The surface considered here belonged to a DUF1653 domain-containing protein from Pseudomonadota. It was formed mainly by β-strands, with adjoining loops and one helical residue, and it combined exposed aromatic side chains with a basic patch on one side and an acidic edge on the other. The binder was an antibody Fv whose heavy chain lay over the basic and aromatic part and whose light chain lay along the acidic edge. All structures and binding outcomes described below were computed, and none was measured in the laboratory. Residues are numbered sequentially along each chain as shown.

Target sequence: MSDAPPSPHPSAAPTALPSSHGAGDPLAPLPEAPPGRYRHYKGGEYEVRGVVRHSETLEPLVLYRPLYGDSGLWVRPHAMFFGSVEVDGRAVPRFARIGD

Starting antibody, heavy and light chains: VH: QVQLQHSGGGLEQPGGSLRISCAASGFTYKYGAFSWVRQAPGKGLQWVSTIMGIEDETHYADSVRGRFTVSRDTSKNMVYLQMNSLRVEDTALYYCVKQNGYLEFWGQGTLVTVSS VL: DIQMTQSPATLSVSPGETVTLSCRASQSIYAAVAWYRHKAGQAPMILVSGASNLQSGAPARFSGSGYGTEFTLTITSLQSEDFAVYYCLQFAGFPRTFGQGTKVEVK

In the starting model, heavy Tyr31 in CDR-H1 packed on target Ser71 and Trp74. In CDR-H2, heavy Ile54 packed on target Tyr46, Tyr64 and Trp74, while heavy Glu55 and Glu57 faced a basic region containing target His40, Lys42, Arg76 and Arg94. Light Tyr30, Ala31, Ala32, Asn53 and Phe91 followed the target stretch from Glu56 to Pro60, and light Phe94 packed on target Met80. This was the first current lead.

The first round placed isoleucine at heavy Glu55 and tyrosine at heavy Asp56, both in CDR-H2. Together, these substitutions were predicted to make binding weaker, and the lead was retained. Glu55 had packed on target His40, Lys42 and Tyr46 and hydrogen-bonded to Tyr46 and the backbone of Gly44; the backbone of Asp56 had hydrogen-bonded to Lys42. The variant's interface was not modelled reliably enough to read new contacts. Isoleucine's inability to replace the polar and charged interactions of glutamate probably contributed.

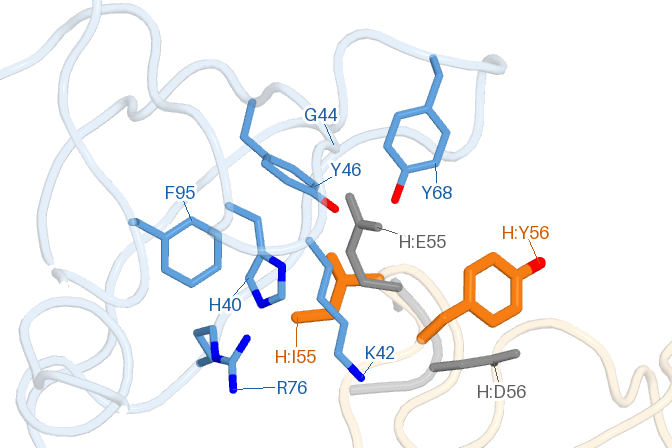
Isoleucine in place of heavy Glu55 and tyrosine in place of heavy Asp56, with the old side chains in gray, the new ones in orange and target residues including His40, Lys42 and Tyr46 in blue. Each close-up shows one of several predicted models, with close polar atoms joined by dashes; only those that persist from model to model count as bonds in the text.

The next round moved to CDR-L2, with threonine in place of light Gly50 and aspartate in place of light Asn53. As a result of the pair, predicted affinity toward the target was lost, and the lead stayed unchanged. Gly50 had made only marginal contact with target Glu56 and Thr57, whereas Asn53 had packed on Glu56. The new contacts could not be assigned with confidence, but an added negative charge near Glu56 was plausibly unfavourable.

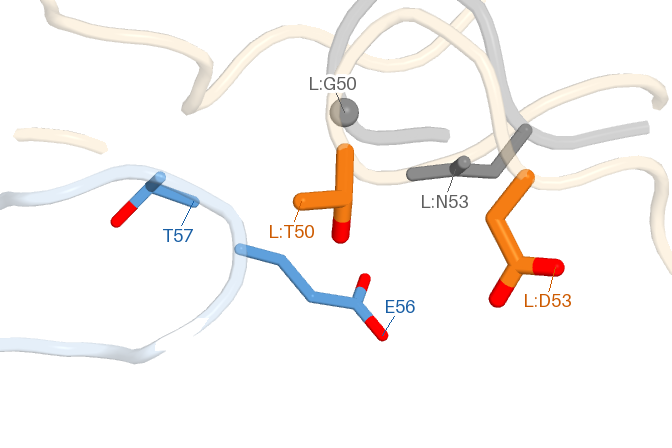
Threonine in place of light Gly50 and aspartate in place of light Asn53, shown with target Glu56 and Thr57.

In CDR-L1, lysine then replaced light Tyr30 and glycine replaced light Ala31. The predicted call on this double substitution was worse, so neither change was carried forward. Tyr30 had packed on target Glu59 and Pro60, and Ala31 had packed on Thr57 while sharing a backbone-to-backbone hydrogen bond with it. No dependable arrangement emerged for the replacements. Loss of the aromatic ring beside Pro60 may have outweighed any attraction between lysine and Glu59.

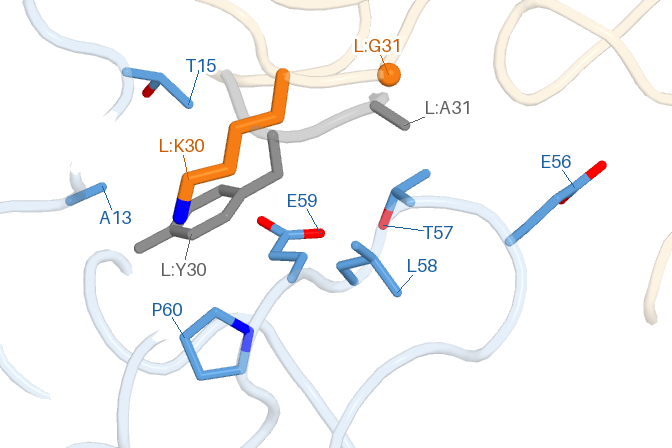
Lysine in place of light Tyr30 and glycine in place of light Ala31, shown with target residues including Thr57, Glu59 and Pro60.

The following round combined histidine in place of light Asn53 with tyrosine in place of light Phe91 in CDR-L3. When both were introduced, the complex with the target was predicted to be tighter, and this variant became the current lead. Histidine still packed on target Glu56, and tyrosine still packed on Thr57, as their predecessors had. The listed contacts therefore did not explain the gain, nor could it be divided between the two substitutions.

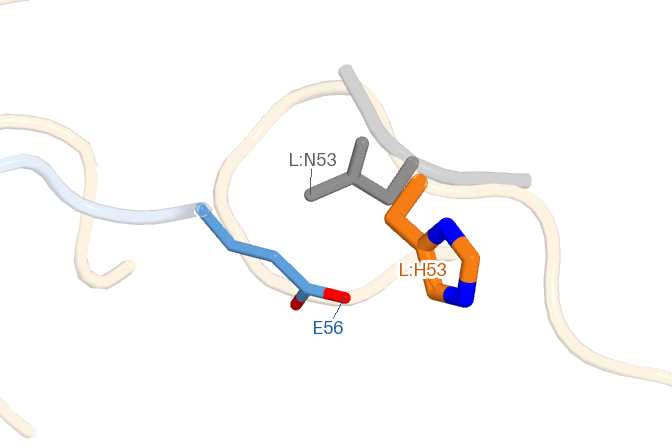
Histidine in place of light Asn53, shown with target Glu56.

Glutamate was next placed at heavy Met52 in CDR-H2. The binder with this substitution was predicted to outbind the current lead and replaced it. Met52 had only grazed target Arg76 and Met80, and Glu52 made just a slight contact with Met80. Nearby, heavy Ile54 gained packing on Tyr68 and heavy Glu55 a hydrogen bond to the same residue. A negative charge near the basic patch was a plausible advantage, although no salt bridge from Glu52 was modelled at this stage.

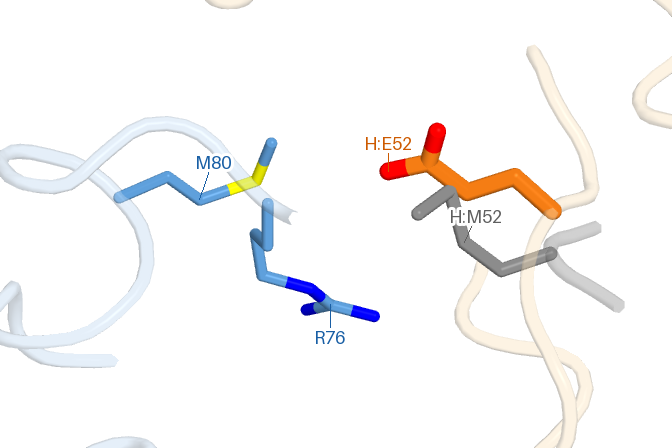
Glutamate in place of heavy Met52, shown with target Arg76 and Met80.

Attention then turned to CDR-H1, with tryptophan in place of heavy Tyr31. Put simply, this substitution was predicted to make the binder stick to the target less tightly, and Tyr31 was kept. Both side chains packed on target Ser71 and Trp74, although the hydrogen bond between heavy Glu55 and Tyr68 disappeared in the variant. Tryptophan's greater bulk may have suited the site less well, but the direct contacts gave no clear explanation.

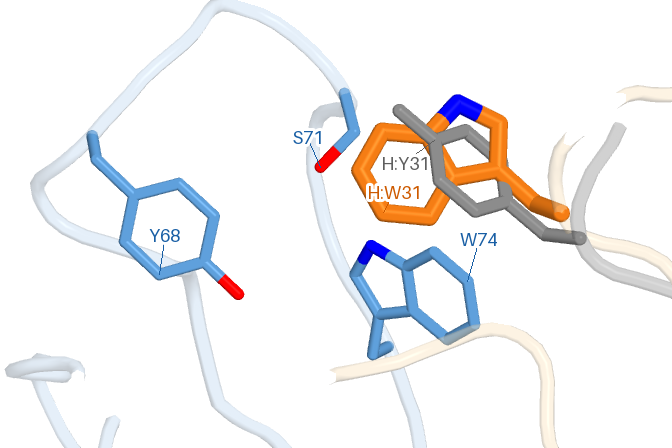
Tryptophan in place of heavy Tyr31, shown with target Tyr68, Ser71 and Trp74.

The next round introduced lysine in place of light Ser49, a framework residue beside CDR-L2. This substitution was predicted to make binding stronger, and it was carried forward. Ser49 had made only a glancing contact with target Glu56, whereas Lys49 formed a salt bridge with it. That pairing of opposite charges probably accounted for much of the gain. The heavy Glu55 hydrogen bond to Tyr68 was absent here too, so its loss alone did not predict a poorer outcome.

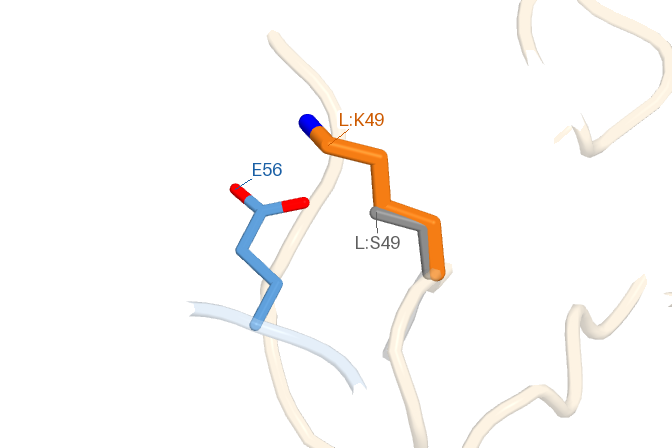
Lysine in place of light Ser49, shown with target Glu56.

Lysine in place of heavy His59 was then paired with alanine in place of light Tyr30. As a result, much of the predicted affinity toward the target was lost, and the lead was retained. His59 had made only slight contact with target Arg94, while Tyr30 now packed on Leu58, Glu59 and Pro60. The variant's placement was too uncertain to assign contacts. Removing the large aromatic side chain was a likely liability, although the added positive charge near Arg94 may also have contributed.

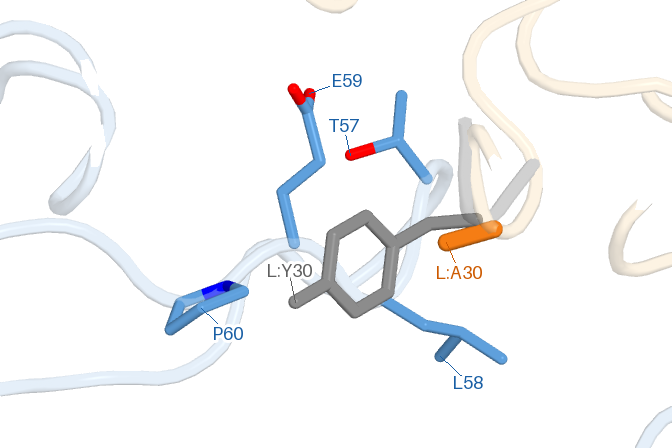
Alanine in place of light Tyr30, laid onto the earlier design's pose beside target Leu58, Glu59 and Pro60.

A further round at CDR-L1 placed glutamate at light Tyr30 and serine at light Ala31. The predicted call was far worse, and both original residues remained. Tyr30 had packed on target Leu58, Glu59 and Pro60, while Ala31 had packed on and shared a backbone-to-backbone hydrogen bond with Thr57. Again, the new interface could not be resolved confidently. Replacing the aromatic ring with a negative charge near Glu59 was probably unfavourable, though the serine's share of the effect remained unknown.

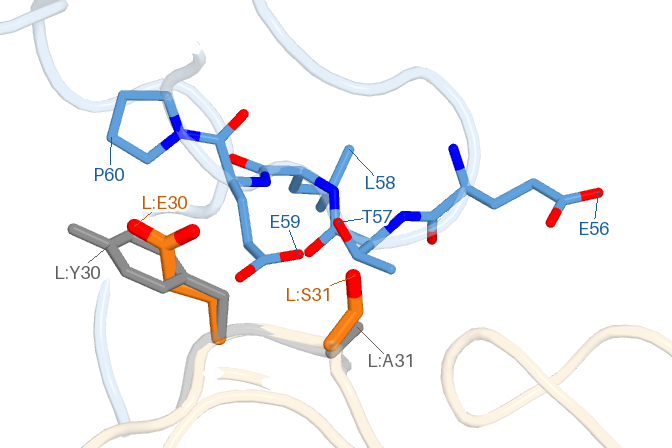
Glutamate in place of light Tyr30 and serine in place of light Ala31, laid onto the earlier design's pose beside target residues including Thr57, Glu59 and Pro60.

In CDR-H2, serine replaced heavy Asp56 and lysine replaced heavy Glu57. When the two were introduced, the complex with the target was predicted to be far weaker, and they were not retained. The backbone of Asp56 had hydrogen-bonded to target Lys42; Glu57 had hydrogen-bonded to His40, packed on Tyr41 and formed salt bridges with Arg76 and Arg94. No trustworthy contacts were available for the variant. Reversing the charge opposite two arginines offered a probable reason.

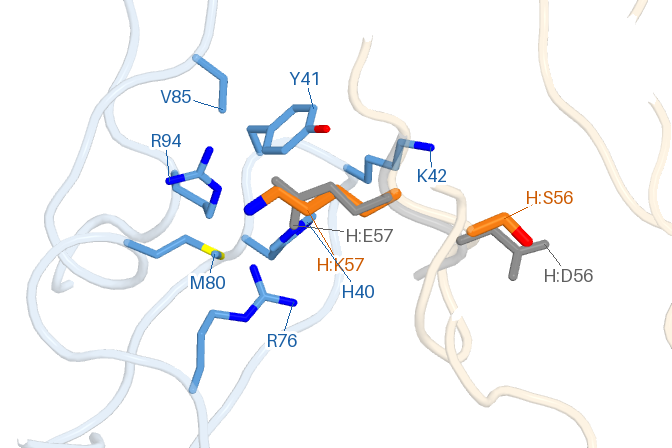
Serine in place of heavy Asp56 and lysine in place of heavy Glu57, laid onto the earlier design's pose beside target residues including His40, Lys42, Arg76 and Arg94.

The next pair was glutamate in place of heavy Thr58 and arginine in place of light Lys49. The binder carrying both was predicted to outbind the current lead, and both were carried forward. Thr58 had made no stable contact, and Glu58 only brushed target Lys42. Arg49 kept the salt bridge with Glu56 and added packing on it. Heavy Glu55 gained a hydrogen bond to Tyr64 and a salt bridge with Arg76, although some packing by heavy Tyr31, Ile54 and Glu55 was lost. Additional charge pairing may have helped, but this round did not separate the substitutions.

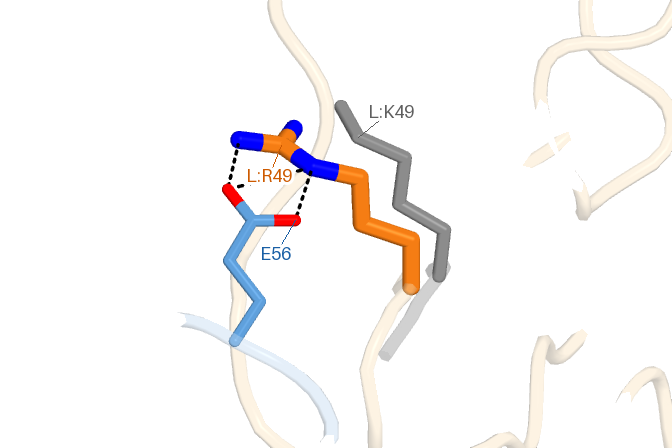
Arginine in place of light Lys49, shown with target Glu56.

Asparagine in place of heavy Tyr31 was next combined with serine in place of light Tyr91. Put simply, the pair was predicted to make the binder stick to the target less tightly, and the lead was unchanged. Asn31 still packed on target Trp74, but Ser91 lost the packing on Thr57 and made only a faint contact with Glu59. The pose shifted, bringing heavy Tyr102 into packing with Thr57 and a hydrogen bond to Glu56. Loss of two aromatic side chains may have outweighed these gains.

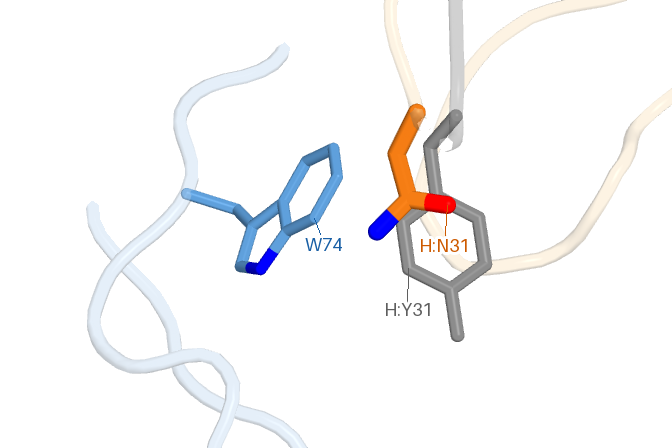
Asparagine in place of heavy Tyr31, shown with target Trp74.

Threonine was then placed at heavy Glu52 and proline at heavy Ile54. Together they were predicted to make binding weaker, so the lead was kept. Glu52 had by now formed a salt bridge with target Arg76, which Thr52 replaced with only a slight contact. Pro54 retained packing on Pro66 and Trp74, and its backbone hydrogen-bonded to Tyr68. Heavy Glu55 also gained a backbone hydrogen bond to Lys42 and packing on Phe95. Loss of the charge at position 52 was a plausible cause, but the pair left this unproven.

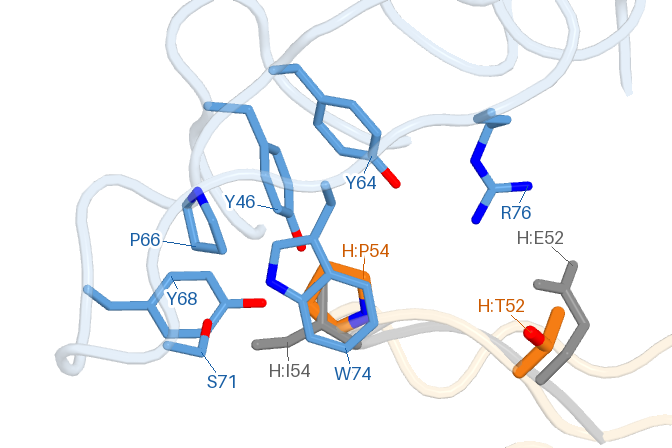
Threonine in place of heavy Glu52 and proline in place of heavy Ile54, shown with target residues including Pro66, Tyr68, Trp74 and Arg76.

A single substitution followed, with tyrosine in place of heavy Glu55. As a result, predicted affinity toward the target was lost by a wide margin, and Glu55 was retained. Tyr55 still packed on target His40 and Tyr46 and gained contacts with Lys42, including a backbone hydrogen bond, as well as hydrogen bonds to Tyr46 and the backbone of Gly44. It lost the hydrogen bond to Tyr64 and the salt bridge with Arg76. The missing negative charge was the likeliest explanation, since several other interactions had been gained.

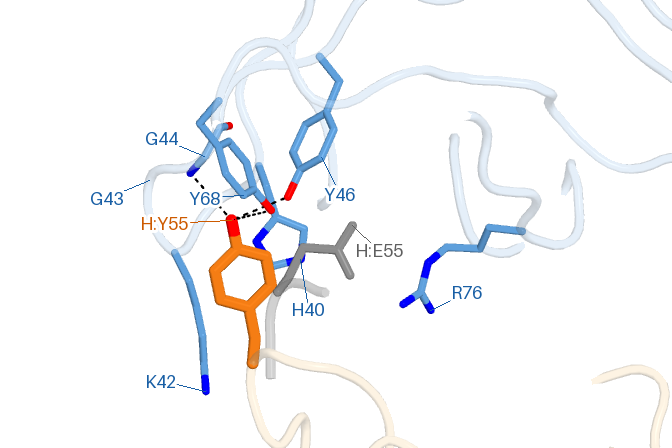
Tyrosine in place of heavy Glu55, shown with target residues including His40, Lys42, Tyr46 and Arg76.

Lysine was next returned to the light chain in place of Arg49. The predicted call was no difference, and the arginine version remained the lead. Arg49 had packed on target Glu56 and formed a salt bridge with it, whereas Lys49 barely reached it in this model. Both residues carried a positive charge, which may have mattered more than the modelled contact. The result also suggested that heavy Glu58 had supplied most of the gain when it was introduced alongside Arg49.

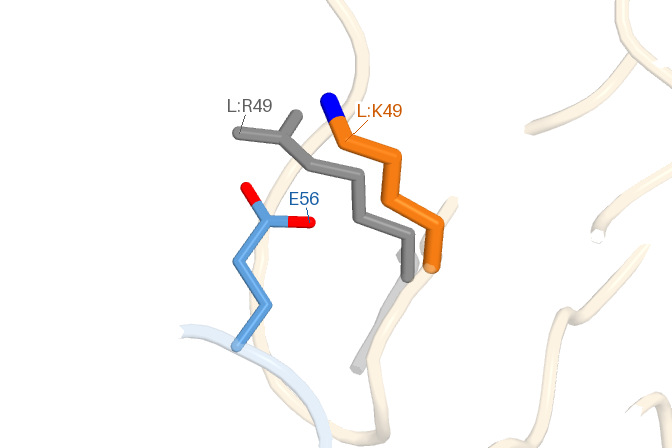
Lysine in place of light Arg49, shown with target Glu56.

The following round placed serine at heavy Tyr31 and arginine at light Tyr91. When both were introduced, the complex with the target was predicted to be far weaker, and neither was adopted. Ser31 lost the packing on target Trp74 and made no stable contact. Arg91 exchanged packing on Thr57 for a salt bridge with Glu59. That new charge pair evidently did not compensate in the prediction, perhaps because two aromatic side chains had been removed.

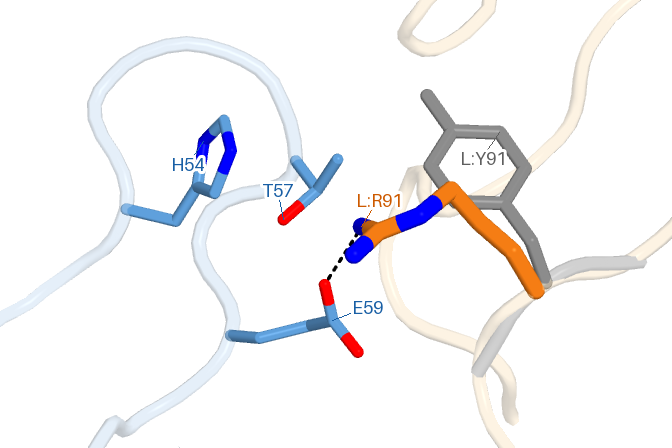
Arginine in place of light Tyr91, shown with target His54, Thr57 and Glu59.

Proline in place of heavy Ile54 was then tested with tryptophan in place of heavy Asp56. The binder with this pair was predicted to outbind the current lead and replaced it. Pro54 packed on target Tyr64, Pro66 and Trp74 and made a backbone hydrogen bond to Tyr68; Trp56 preserved the backbone hydrogen bond to Lys42. The pose shifted, with heavy Tyr31 regaining packing on Ser71 and heavy Glu55 gaining packing on Phe95 and a backbone hydrogen bond to Lys42. These added contacts plausibly helped, but the two substitutions could not be credited separately.

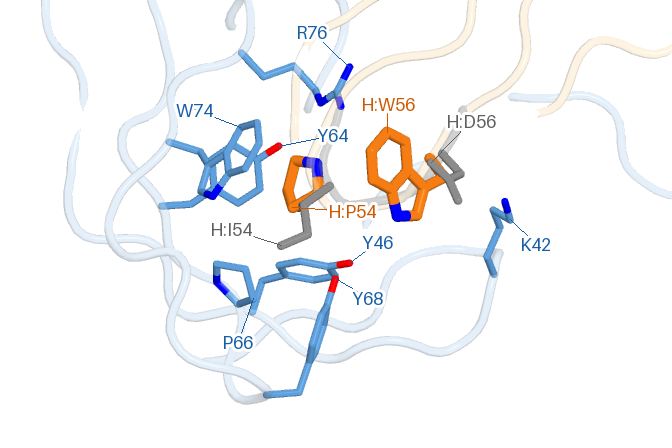
Proline in place of heavy Ile54 and tryptophan in place of heavy Asp56, shown with target residues including Lys42, Tyr64, Pro66, Tyr68 and Trp74.

This last variant was the overall best, predicted to bind far more strongly than the starting antibody, with a confidently modelled interface.

Final antibody, heavy and light chains: VH: QVQLQHSGGGLEQPGGSLRISCAASGFTYKYGAFSWVRQAPGKGLQWVSTIEGPEWEEHYADSVRGRFTVSRDTSKNMVYLQMNSLRVEDTALYYCVKQNGYLEFWGQGTLVTVSS VL: DIQMTQSPATLSVSPGETVTLSCRASQSIYAAVAWYRHKAGQAPMILVRGASHLQSGAPARFSGSGYGTEFTLTITSLQSEDFAVYYCLQYAGFPRTFGQGTKVEVK

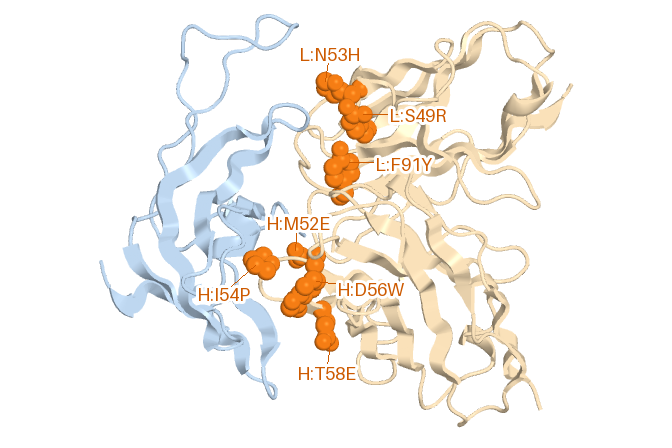
The complete final complex, with the target in pale blue, the binder in pale orange and the side chains that differ from the starting antibody as orange spheres.

Overall, the predictions favoured a binder that matched the target's division of charge. Toward target His40, Lys42, Arg76 and Arg94, they favoured glutamate at heavy positions 52, 55 and 57. The evidence was clearest at position 55, where tyrosine alone was costly; reversing the charge at 57 was tested only alongside another change. Glutamate at heavy 58 also appeared useful, despite its slight direct contact.

Along the acidic edge, the predictions favoured a positive charge at light 49, with lysine and arginine equivalent in the final comparison. Histidine was acceptable at light 53, whereas adding aspartate there was best avoided, with the caution that it was tested in a pair. Aromatic residues were favoured at heavy 31 and light 30 and 91, near target Trp74, Pro60 and Thr57 respectively. Aromaticity alone was not enough at heavy 31, where tyrosine was preferred to tryptophan. Light Ala31 was best left in place, since both its replacements accompanied losses, although neither was tested alone.

Proline at heavy 54 suited the aromatic and proline-rich surface when glutamate was kept at 52 and tryptophan was present at 56, but its separate value remained unresolved. Across the interface, the predictions advised against giving up the acidic residues facing the basic patch, or the aromatic side chains at heavy 31 and light 30, merely to gain an isolated new contact.